Designing a nanobody against a DUF1934 family protein

The target is a DUF1934 family protein from a Mollicutes bacterium: MSKIQINSILKTSNEVIKKEFMGIIIDNKIIYDEDKIKVTILLNKDQLKMKRETSDYCISFAFSNNCTSKCVYNVKKPNMVIYLNVETKCLIIDDNRIIIEYDLYQEKELIESVMFELMYEVIR

The starting nanobody, numbered sequentially along its chain: EVQLAESGGGLVEPGGSLRLSCAASGRIGSLFKMGWGRQAPGKQRELVATIANPRKKSYVDSVKGRFTISRDNAKNTVYLQMNSLKPEDTAVYYCNAIRFYSAFFLFESWGQGTQVTVSS

Co-folded model of the target and the binder:
């Protein structure tokens, strides 16, 4: 288990959000808190799975180049499940750097195009 | 932050109609879903109707065929047309909004509520 300093960039058509976090890396898993959201990222060579969890909801993603996958929202109040489709346009997993470009759909309707970059550095 | 303001509640006889409105303000640019919940005295809040777009609406069984939800995106307003009202529809009605951002975030907001009373 290693401590990491995380720098994230989230870009949409309307906004760019840059944040810094402290987290940990255990084998192929990155874990950090983004405010009240517990983020877990599981890295494989060509696939990334992410979970974003609060006391109110849990969101689960999978990203893989040239694939469409489901994004699942489990909302606790009111109790409901929401599904969105994620089309991965680009997934790059380098040493200490992750870049994801993707489109979000509800059924056949494009909701949003997103770029997410996460850079992390091991802290002794 | 999204702020929600309800209006249109009141006292109505059984069989009557009311139209509730909810205006959204603040950070409204990516509202995904709006809806209505209600809470009767001594009961838990229940979701009544939701709308994401004109073709994605849902209703609790007890109001199907009587209530219609609609949304005016230009005014950032959701409406609940309530017809054939029954005494068991008596409750405080709360506006609800869910906003997504990048799929990474879900923001949920509730309004302050508007009283609907169905009584002879």
């Amino acid at each position: 288990m290693s401590k990491i300093q995380i720098n994230s960039i989230l870009k949409t058509s309307n906004e760019v959000i840059k944040k810094e976090f402290m987290g940990i890396i255990i084998d192929n898993k990155i874990i950090y808190d983004e405010d009240k959201i517990k983020v877990t990222i599981l890295l494989n060579k060509d696939q990334l799975k992410m979970k974003r969890e609060t006391s109110d909801y849990c969101i689960s993603f999978a990203f893989s180049n040239n694939c469409t996958s489901k994004c699942v929202y489990n909302v606790k109040k009111p109790n409901m499940v929401i599904y969105l489709n994620v089309e991965t346009k680009c997934l790059i997993i380098d040493d200490n750097r992750i870049i994801i470009e993707y489109d979000l759909y509800q059924e056949k309707e494009l909701i949003e195009s997103v770029m997410f970059e996460l850079m992390y550095e091991v802290i002794r | 932050e999204v702020q929600l303001a309800e209006s249109g509640g009141g006292l109505v006889e059984p069989g009557g109609s009311l139209r509730l409105s909810c205006a959204a303000s603040g950070r409204i640019g990516s509202l995904f879903k709006m809806g209505w919940g209600r809470q009767a005295p001594g009961k838990q809040r229940e979701l009544v109707a939701t709308i994401a777009n004109p073709r994605k609406k849902s209703y609790v069984d007890s109001v199907k065929g009587r209530f219609t939800i609609s949304r005016d995106n230009a005014k950032n307003t959701v409406y609940l047309q309530m017809n054939s009202l029954k005494p068991e529809d008596t409750a405080v009605y709360y506006c609800n909004a869910i906003r997504f951002y990048s799929a990474f975030f879900l923001f949920e907001s509730w309004g302050q509520g508007t009283q609907v009373t169905v009584s002879s």

Nothing here is measured in a lab: every structure and every outcome is a computer prediction.

Step 1. The binder takes leucine in place of Phe32 and isoleucine in place of Lys33, both in CDR1, and proline in place of Leu106 in CDR3. Phe32 rests against the target's Ile82 and Gln106, Lys33 grazes Met80 and Ile82, and Leu106 lies on Tyr57 and Tyr73. How does this compare with the starting design? Prediction: binding is much stronger, and this becomes the running best. The binder shifts, with Leu32 meeting the target's Leu84 and Gln106, Ile33 settling against Tyr73, Met80 and Ile82, and Pro106 keeping both tyrosines. Isoleucine plausibly suits this greasy patch better than lysine, though the three substitutions cannot be separated.

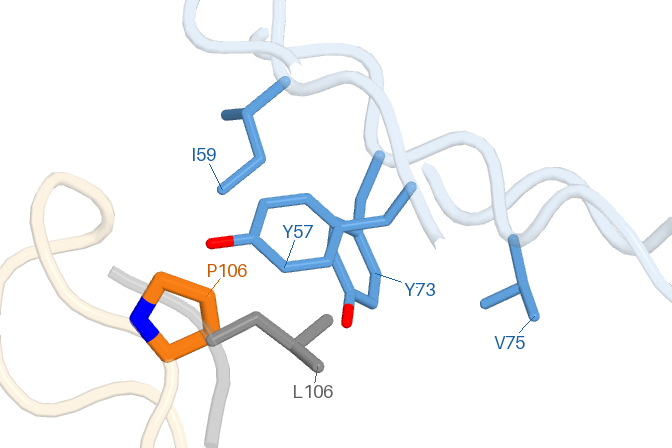
Proline in place of Leu106 near the target's Tyr57 and Tyr73, with the old side chain gray, the new one orange and target residues blue. Each close-up shows one of several predicted models, with close polar atoms joined by dashes; some don't hold up in repeat predictions, and the text doesn't count them.

Step 2. CDR2 receives proline in place of Ala52, proline in place of Ser58 and phenylalanine in place of Tyr59. Ala52 skims the target's Met80 and Ile82, Ser58 touches Pro78 and hydrogen-bonds to the Asn79 backbone, and Tyr59 brushes Pro78. What follows? Prediction: the variant ranks lower. The binder moves, and Phe59 meets the target's Pro78, but Pro58 holds no lasting contact and Pro52 only grazes Gln106. The prolines may distort CDR2.

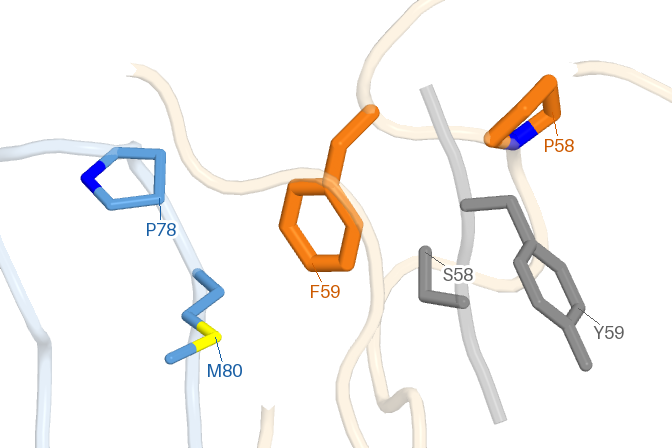
Proline in place of Ser58 and phenylalanine in place of Tyr59 near the target's Pro78 and Met80, with the old binder laid onto the new pose.

Step 3. What about aspartate in place of the binder's Ala52 alone, at the edge of the target's Met80 and Ile82? Prediction: this is a poorer predicted binder. Asp52 makes only glancing contact with the target's Ile82 and Gln106, and the binder's Ile33 loses Met80. An unpaired charge probably sits badly beside this hydrophobic patch.

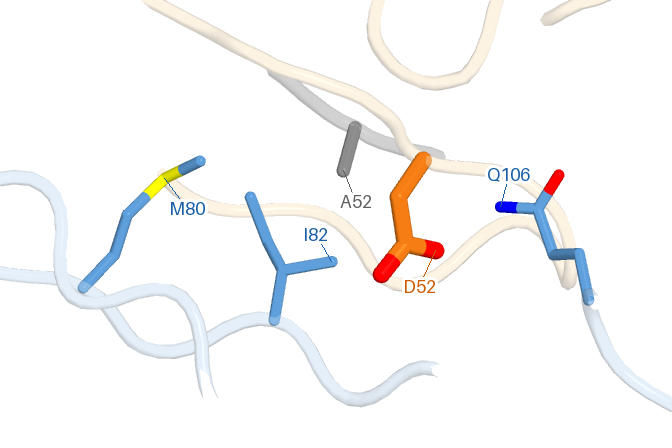
Aspartate in place of Ala52, with the target's Met80, Ile82 and Gln106.

Step 4. Next come phenylalanine in place of Ile33, tyrosine in place of Ser58 and isoleucine in place of Phe105. Ile33 touches the target's Tyr73, Met80 and Ile82, Ser58 holds Pro78 and Asn79, and Phe105, in CDR3, skims Ile17, Glu34 and Arg52. Does the trade pay? Prediction: binding is much weaker. Phe33 adds the target's Val75 and Ile105 meets Ile37, while Tyr58 loses the hydrogen bond to Asn79. The contacts hardly explain so large a drop, though the new rings may crowd the interface.

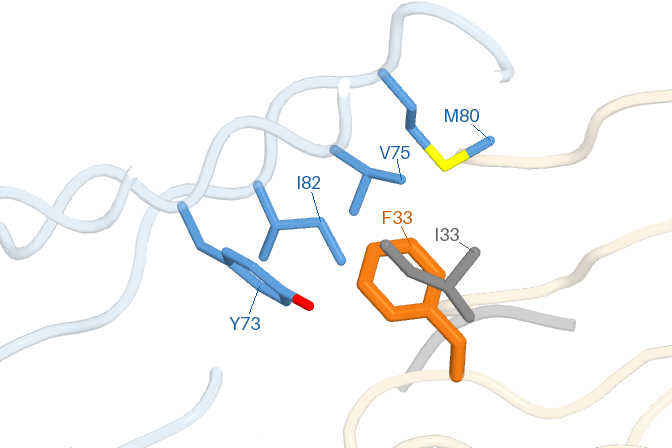
Phenylalanine in place of Ile33, with the target's Tyr73, Val75, Met80 and Ile82.

Step 5. The binder gets glycine in place of Ile33, arginine in place of Lys57 and tyrosine in place of Ser58. Ile33 and Ser58 have the contacts just described, and Lys57 brushes the target's Met80. Where does this variant land? Prediction: it ranks far lower, and the binder cannot be placed reliably. Losing the hydrophobic side chain at 33 is one possible cause, and bulk at 58 is another.

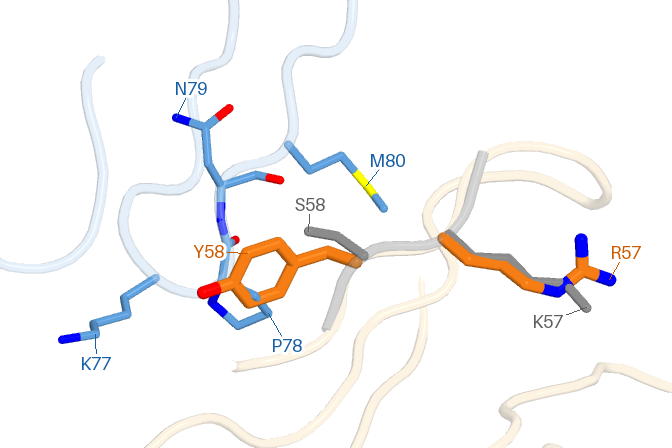
Tyrosine in place of Ser58 and arginine in place of Lys57, laid onto the earlier design's pose beside target residues Lys77 to Met80.

Step 6. Now try threonine in place of Ser58 and, in CDR3, leucine in place of Ala103 and isoleucine in place of Phe104. Ser58 still holds the target's Pro78 and Asn79, and Ala103 touches Phe61 and Leu104. Phe104 fills a pocket of Leu10, Met50, Arg52, Phe61, Tyr102 and Phe116, and its backbone hydrogen-bonds to Arg52. How does the binder respond? Prediction: binding is far weaker, with no dependable arrangement of the complex. The reshaped CDR3 tip may no longer fit, but no single substitution can be blamed.

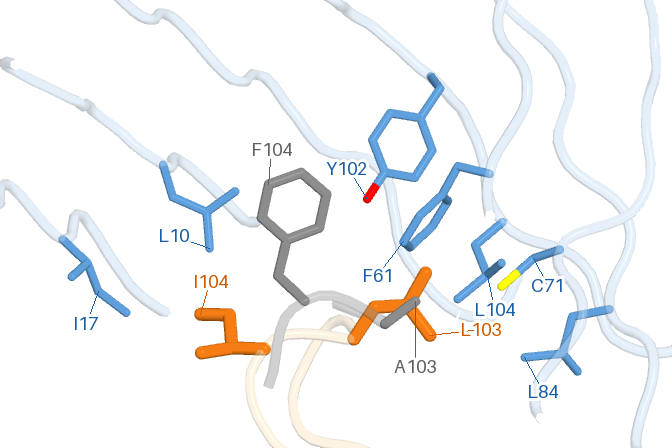
Isoleucine in place of Phe104 and leucine in place of Ala103, near the target's Leu10, Phe61, Tyr102 and Leu104.

Step 7. With tyrosine in place of the binder's Phe104, what does one added hydroxyl do in that pocket? Prediction: it impairs binding. Tyr104 keeps the target's Leu10, Met50, Arg52 and Phe116 but loses Phe61 and Tyr102. The largely nonpolar pocket seems to match the plain phenyl ring more closely.

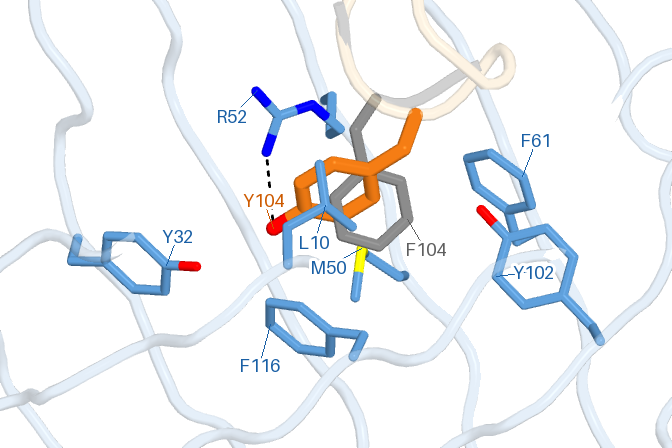
Tyrosine in place of Phe104, among the target's Leu10, Met50, Arg52, Phe61, Tyr102 and Phe116.

Step 8. This step puts arginine in place of Ser58, histidine in place of Tyr59 and glycine in place of Ser102. Ser58 and Tyr59 sit by the target's Pro78, while Ser102, in CDR3, makes a backbone hydrogen bond to Tyr102. Which way does the ranking move? Prediction: the variant ranks lower. Gly102 adds a backbone bond to the target's Glu112 and Arg58 keeps the bond to Asn79, but neither Arg58 nor His59 holds Pro78. A looser grip on that target loop may outweigh the gain.

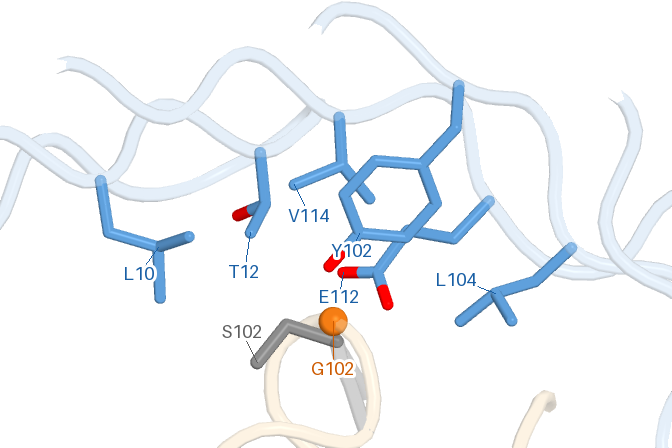
Glycine in place of Ser102, near the target's Tyr102, Glu112 and Val114.

Step 9. Consider arginine in place of the binder's Ser102, which bonds through its backbone to the target's Tyr102. What does a long, positive side chain bring? Prediction: binding is weaker. Arg102 forms a salt bridge with the target's Glu15 and touches Ile17, but the backbone bond to Tyr102 disappears, as does that from the binder's Phe104 to Arg52. Making room for arginine probably unseats the loop.

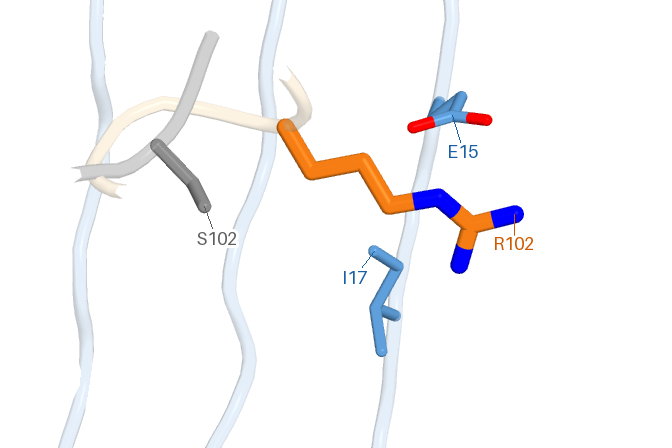
Arginine in place of Ser102 by the target's Glu15 and Ile17, with the old binder laid onto the new pose.

Step 10. The substitutions are leucine in place of Ser30, alanine in place of Ser58 and lysine in place of Tyr101. Ser30, in CDR1, has no regular partner, Ser58 holds the target's Pro78 and Asn79, and Tyr101, in CDR3, grazes Glu15 and Glu112. What is the net effect? Prediction: this is a better predicted binder and the new running best. Leu30 reaches the target's Gln106 and Ile111, Ala58 nestles against Pro78 and Met80, and Lys101 forms a salt bridge with Glu15. Any of these could contribute, and the serine's hydrogen bond appears dispensable.

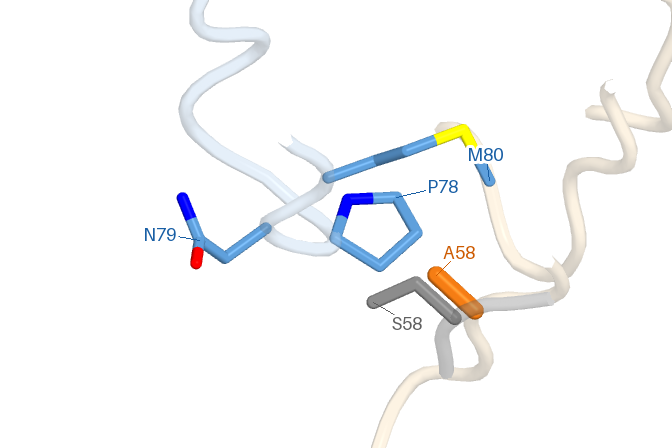
Alanine in place of Ser58, with the target's Pro78, Asn79 and Met80.

Step 11. How does isoleucine in place of the binder's Phe104 fare by itself, in the pocket around the target's Met50 and Phe61? Prediction: it ranks below the running best. Ile104 keeps the target's Leu10, Met50, Tyr102 and Phe116 and gains a backbone bond to Tyr102, but loses Arg52 and Phe61. As with tyrosine, the fit seems less complete, so shape probably matters as well as hydrophobicity.

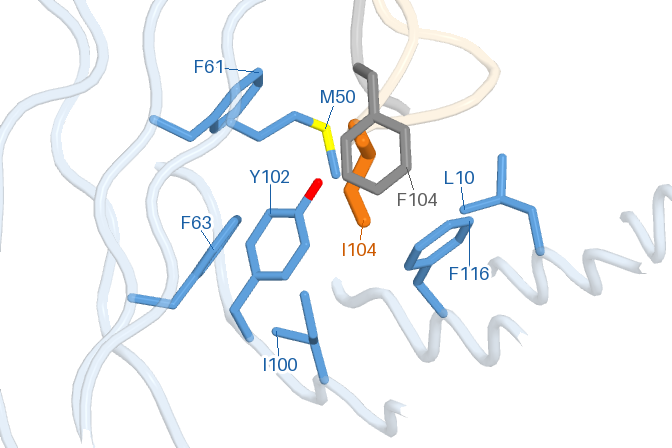
Isoleucine in place of Phe104, with the target's Leu10, Met50, Phe61, Tyr102 and Phe116.

Step 12. Take isoleucine in place of Leu32, glutamate in place of Ile33 and threonine in place of Ser102. Here Leu32 touches the target's Tyr73, Ile33 covers Tyr73, Met80 and Ile82, and Ser102 skims Thr12, Glu15 and Val114. What results? Prediction: a much poorer binder. Ile32 adds the target's Gln106 and Thr102 meets Leu10 and Thr12, but Glu33 retains only Ile82. A charge on this hydrophobic patch is the likeliest cause, though it is not tested alone.

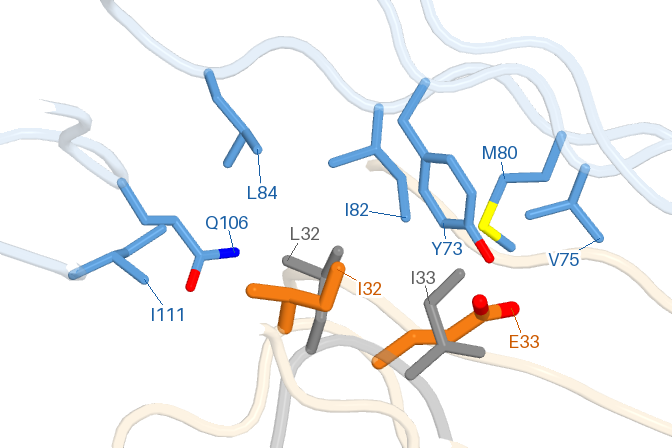
Isoleucine in place of Leu32 and glutamate in place of Ile33, near the target's Tyr73, Met80, Ile82 and Gln106.

Step 13. CDR1 takes histidine in place of Gly29, which has no steady contact with the target. What difference does it make? Prediction: binding is stronger, and His29 joins the running best. The histidine finds no lasting partner either, and the binder's Leu30 loses the target's Gln106. The contacts do not explain the gain.

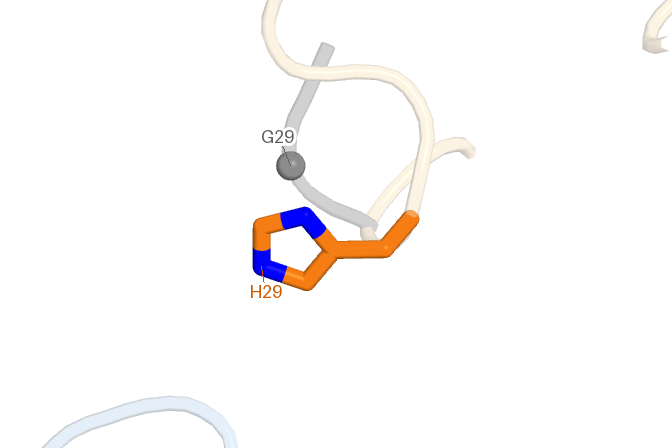
Histidine in place of Gly29, with no target residue close enough to be drawn.

Step 14. The binder tries tyrosine in place of Leu32, valine in place of Ala52 and threonine in place of Phe105. Leu32 now lies against the target's Leu84 and Gln106, Ala52 grazes Met80 and Ile82, and Phe105 touches Leu10, Glu34 and Ile37. Is that a gain or a loss? Prediction: the set impairs binding. Val52 meets the target's Ile82, but Tyr32 loses its hold and Thr105 only brushes Ile37 and Arg52. The binder's Leu30 and Ile33 also shed contacts, suggesting that CDR1 sits less snugly.

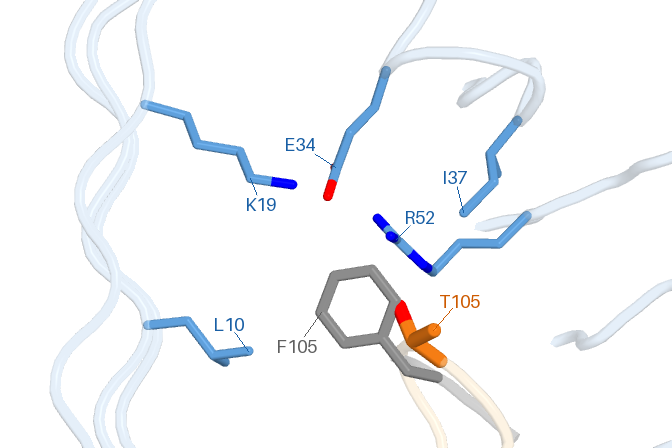
Threonine in place of Phe105, near the target's Leu10, Glu34, Ile37 and Arg52.

Step 15. CDR3 receives methionine in place of Phe100, glycine in place of Ala103 and asparagine in place of Glu108. Phe100 touches the target's Ile59, Tyr73, Leu84 and Leu104, Ala103 touches Phe61 and Tyr102, and Glu108 has no regular partner. How does the altered loop do? Prediction: it ranks higher and becomes the running best. Met100 keeps the target's Ile59 and Leu104, Gly103 makes backbone hydrogen bonds to Tyr102 and Glu112, and Asn108 stays clear. The binder's Ser102 gains bonds to Glu15 and Glu112, though Phe104 loses its bond to Arg52. Glycine may let the backbone lie closer, but the credit belongs to the set.

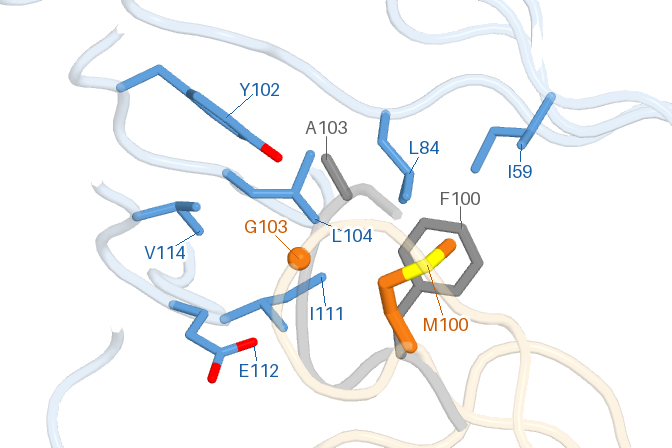
Methionine in place of Phe100 and glycine in place of Ala103, near the target's Ile59, Tyr102, Leu104 and Glu112.

Step 16. Now come arginine in place of Lys56, valine in place of Phe105 and arginine in place of Pro106. Lys56, in CDR2, touches the target's Met80 and hydrogen-bonds to the Val81 backbone, Phe105 meets Glu34, Ile37 and Arg52, and Pro106 lies on Tyr57 and Tyr73. What happens to the ranking? Prediction: the variant ranks far lower. Both arginines keep the old contacts, and Arg106 adds a hydrogen bond to the target's Tyr73, while Val105 only grazes Arg52. Lost contact at 105 or lost proline rigidity could be responsible.

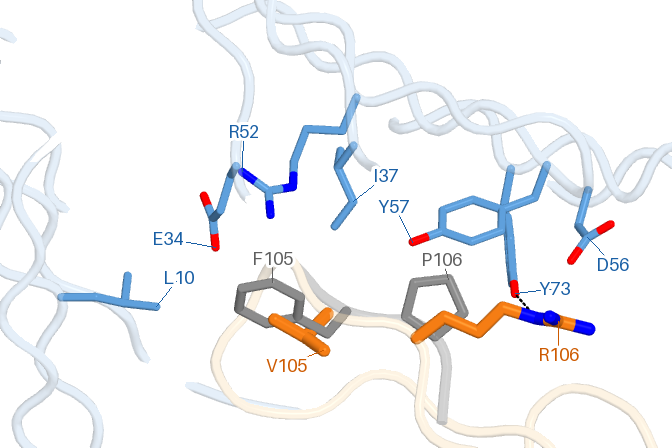
Arginine in place of Pro106 and valine in place of Phe105, near the target's Ile37, Arg52, Tyr57 and Tyr73.

Step 17. What comes of aspartate in place of the binder's Phe105, whose ring meets the target's Glu34, Ile37 and Arg52? Prediction: it improves binding and is carried forward. Asp105 forms a salt bridge with the target's Arg52 and a hydrogen bond to Tyr57. These apparently outweigh the like charge of nearby Glu34 and a lost bond from the binder's Ser102 to Glu112.

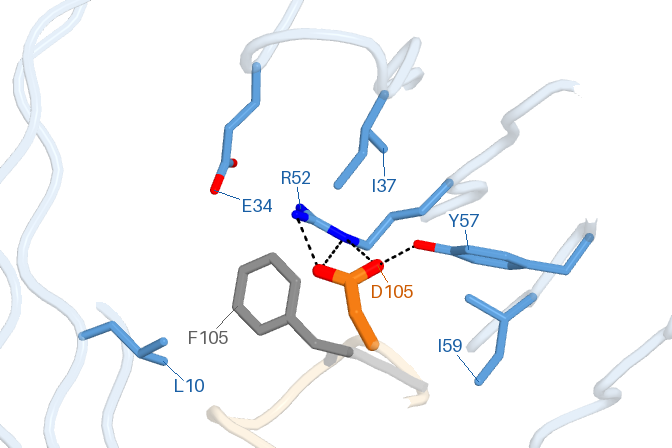
Aspartate in place of Phe105, with the target's Glu34, Arg52 and Tyr57.

The best design overall combines steps 1, 10, 13, 15 and 17. It is a far better predicted binder than the start, with a confidently modelled interface.

Its sequence is: EVQLAESGGGLVEPGGSLRLSCAASGRIHLLLIMGWGRQAPGKQRELVATIANPRKKAYVDSVKGRFTISRDNAKNTVYLQMNSLKPEDTAVYYCNAIRMKSGFDPFNSWGQGTQVTVSS

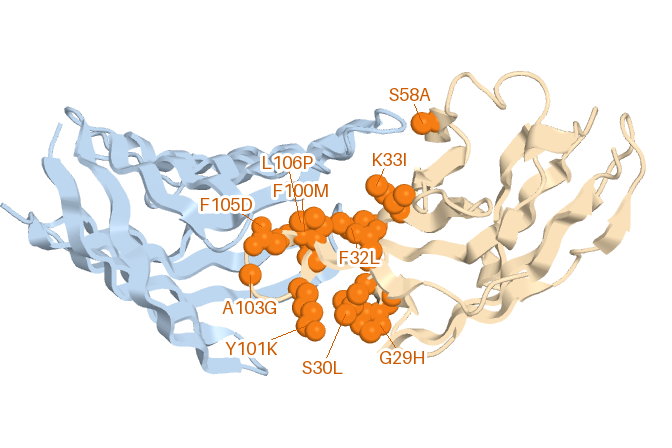
The final complex, with the target pale blue, the binder pale orange and side chains that differ from the start as orange spheres.

The predictions favor a CDR3 anchored by phenylalanine at 104, in the target's pocket of Leu10, Met50, Phe61, Tyr102 and Phe116. Beside it they favor aspartate at 105 to pair with the target's Arg52 and Tyr57, and serine at 102 near Glu15. With less certainty, since these arrive in groups, they favor glycine at 103 for backbone bonds, methionine at 100 against the target's Ile59 and Leu104, and proline at 106 against Tyr57 and Tyr73.

The same caution applies to the aliphatic Leu32 and Ile33, which cover the target's Tyr73, Met80, Ile82 and Leu84, and to the small Ala58 against Pro78. The binder's Lys56 holds the target's Val81 backbone, and His29 helps for no visible reason. The predictions argue against aspartate at 52, arginine at 102 and either tyrosine or isoleucine at 104. From grouped substitutions only, they also discourage charge, glycine or an aromatic ring at 33, and bulk at 58.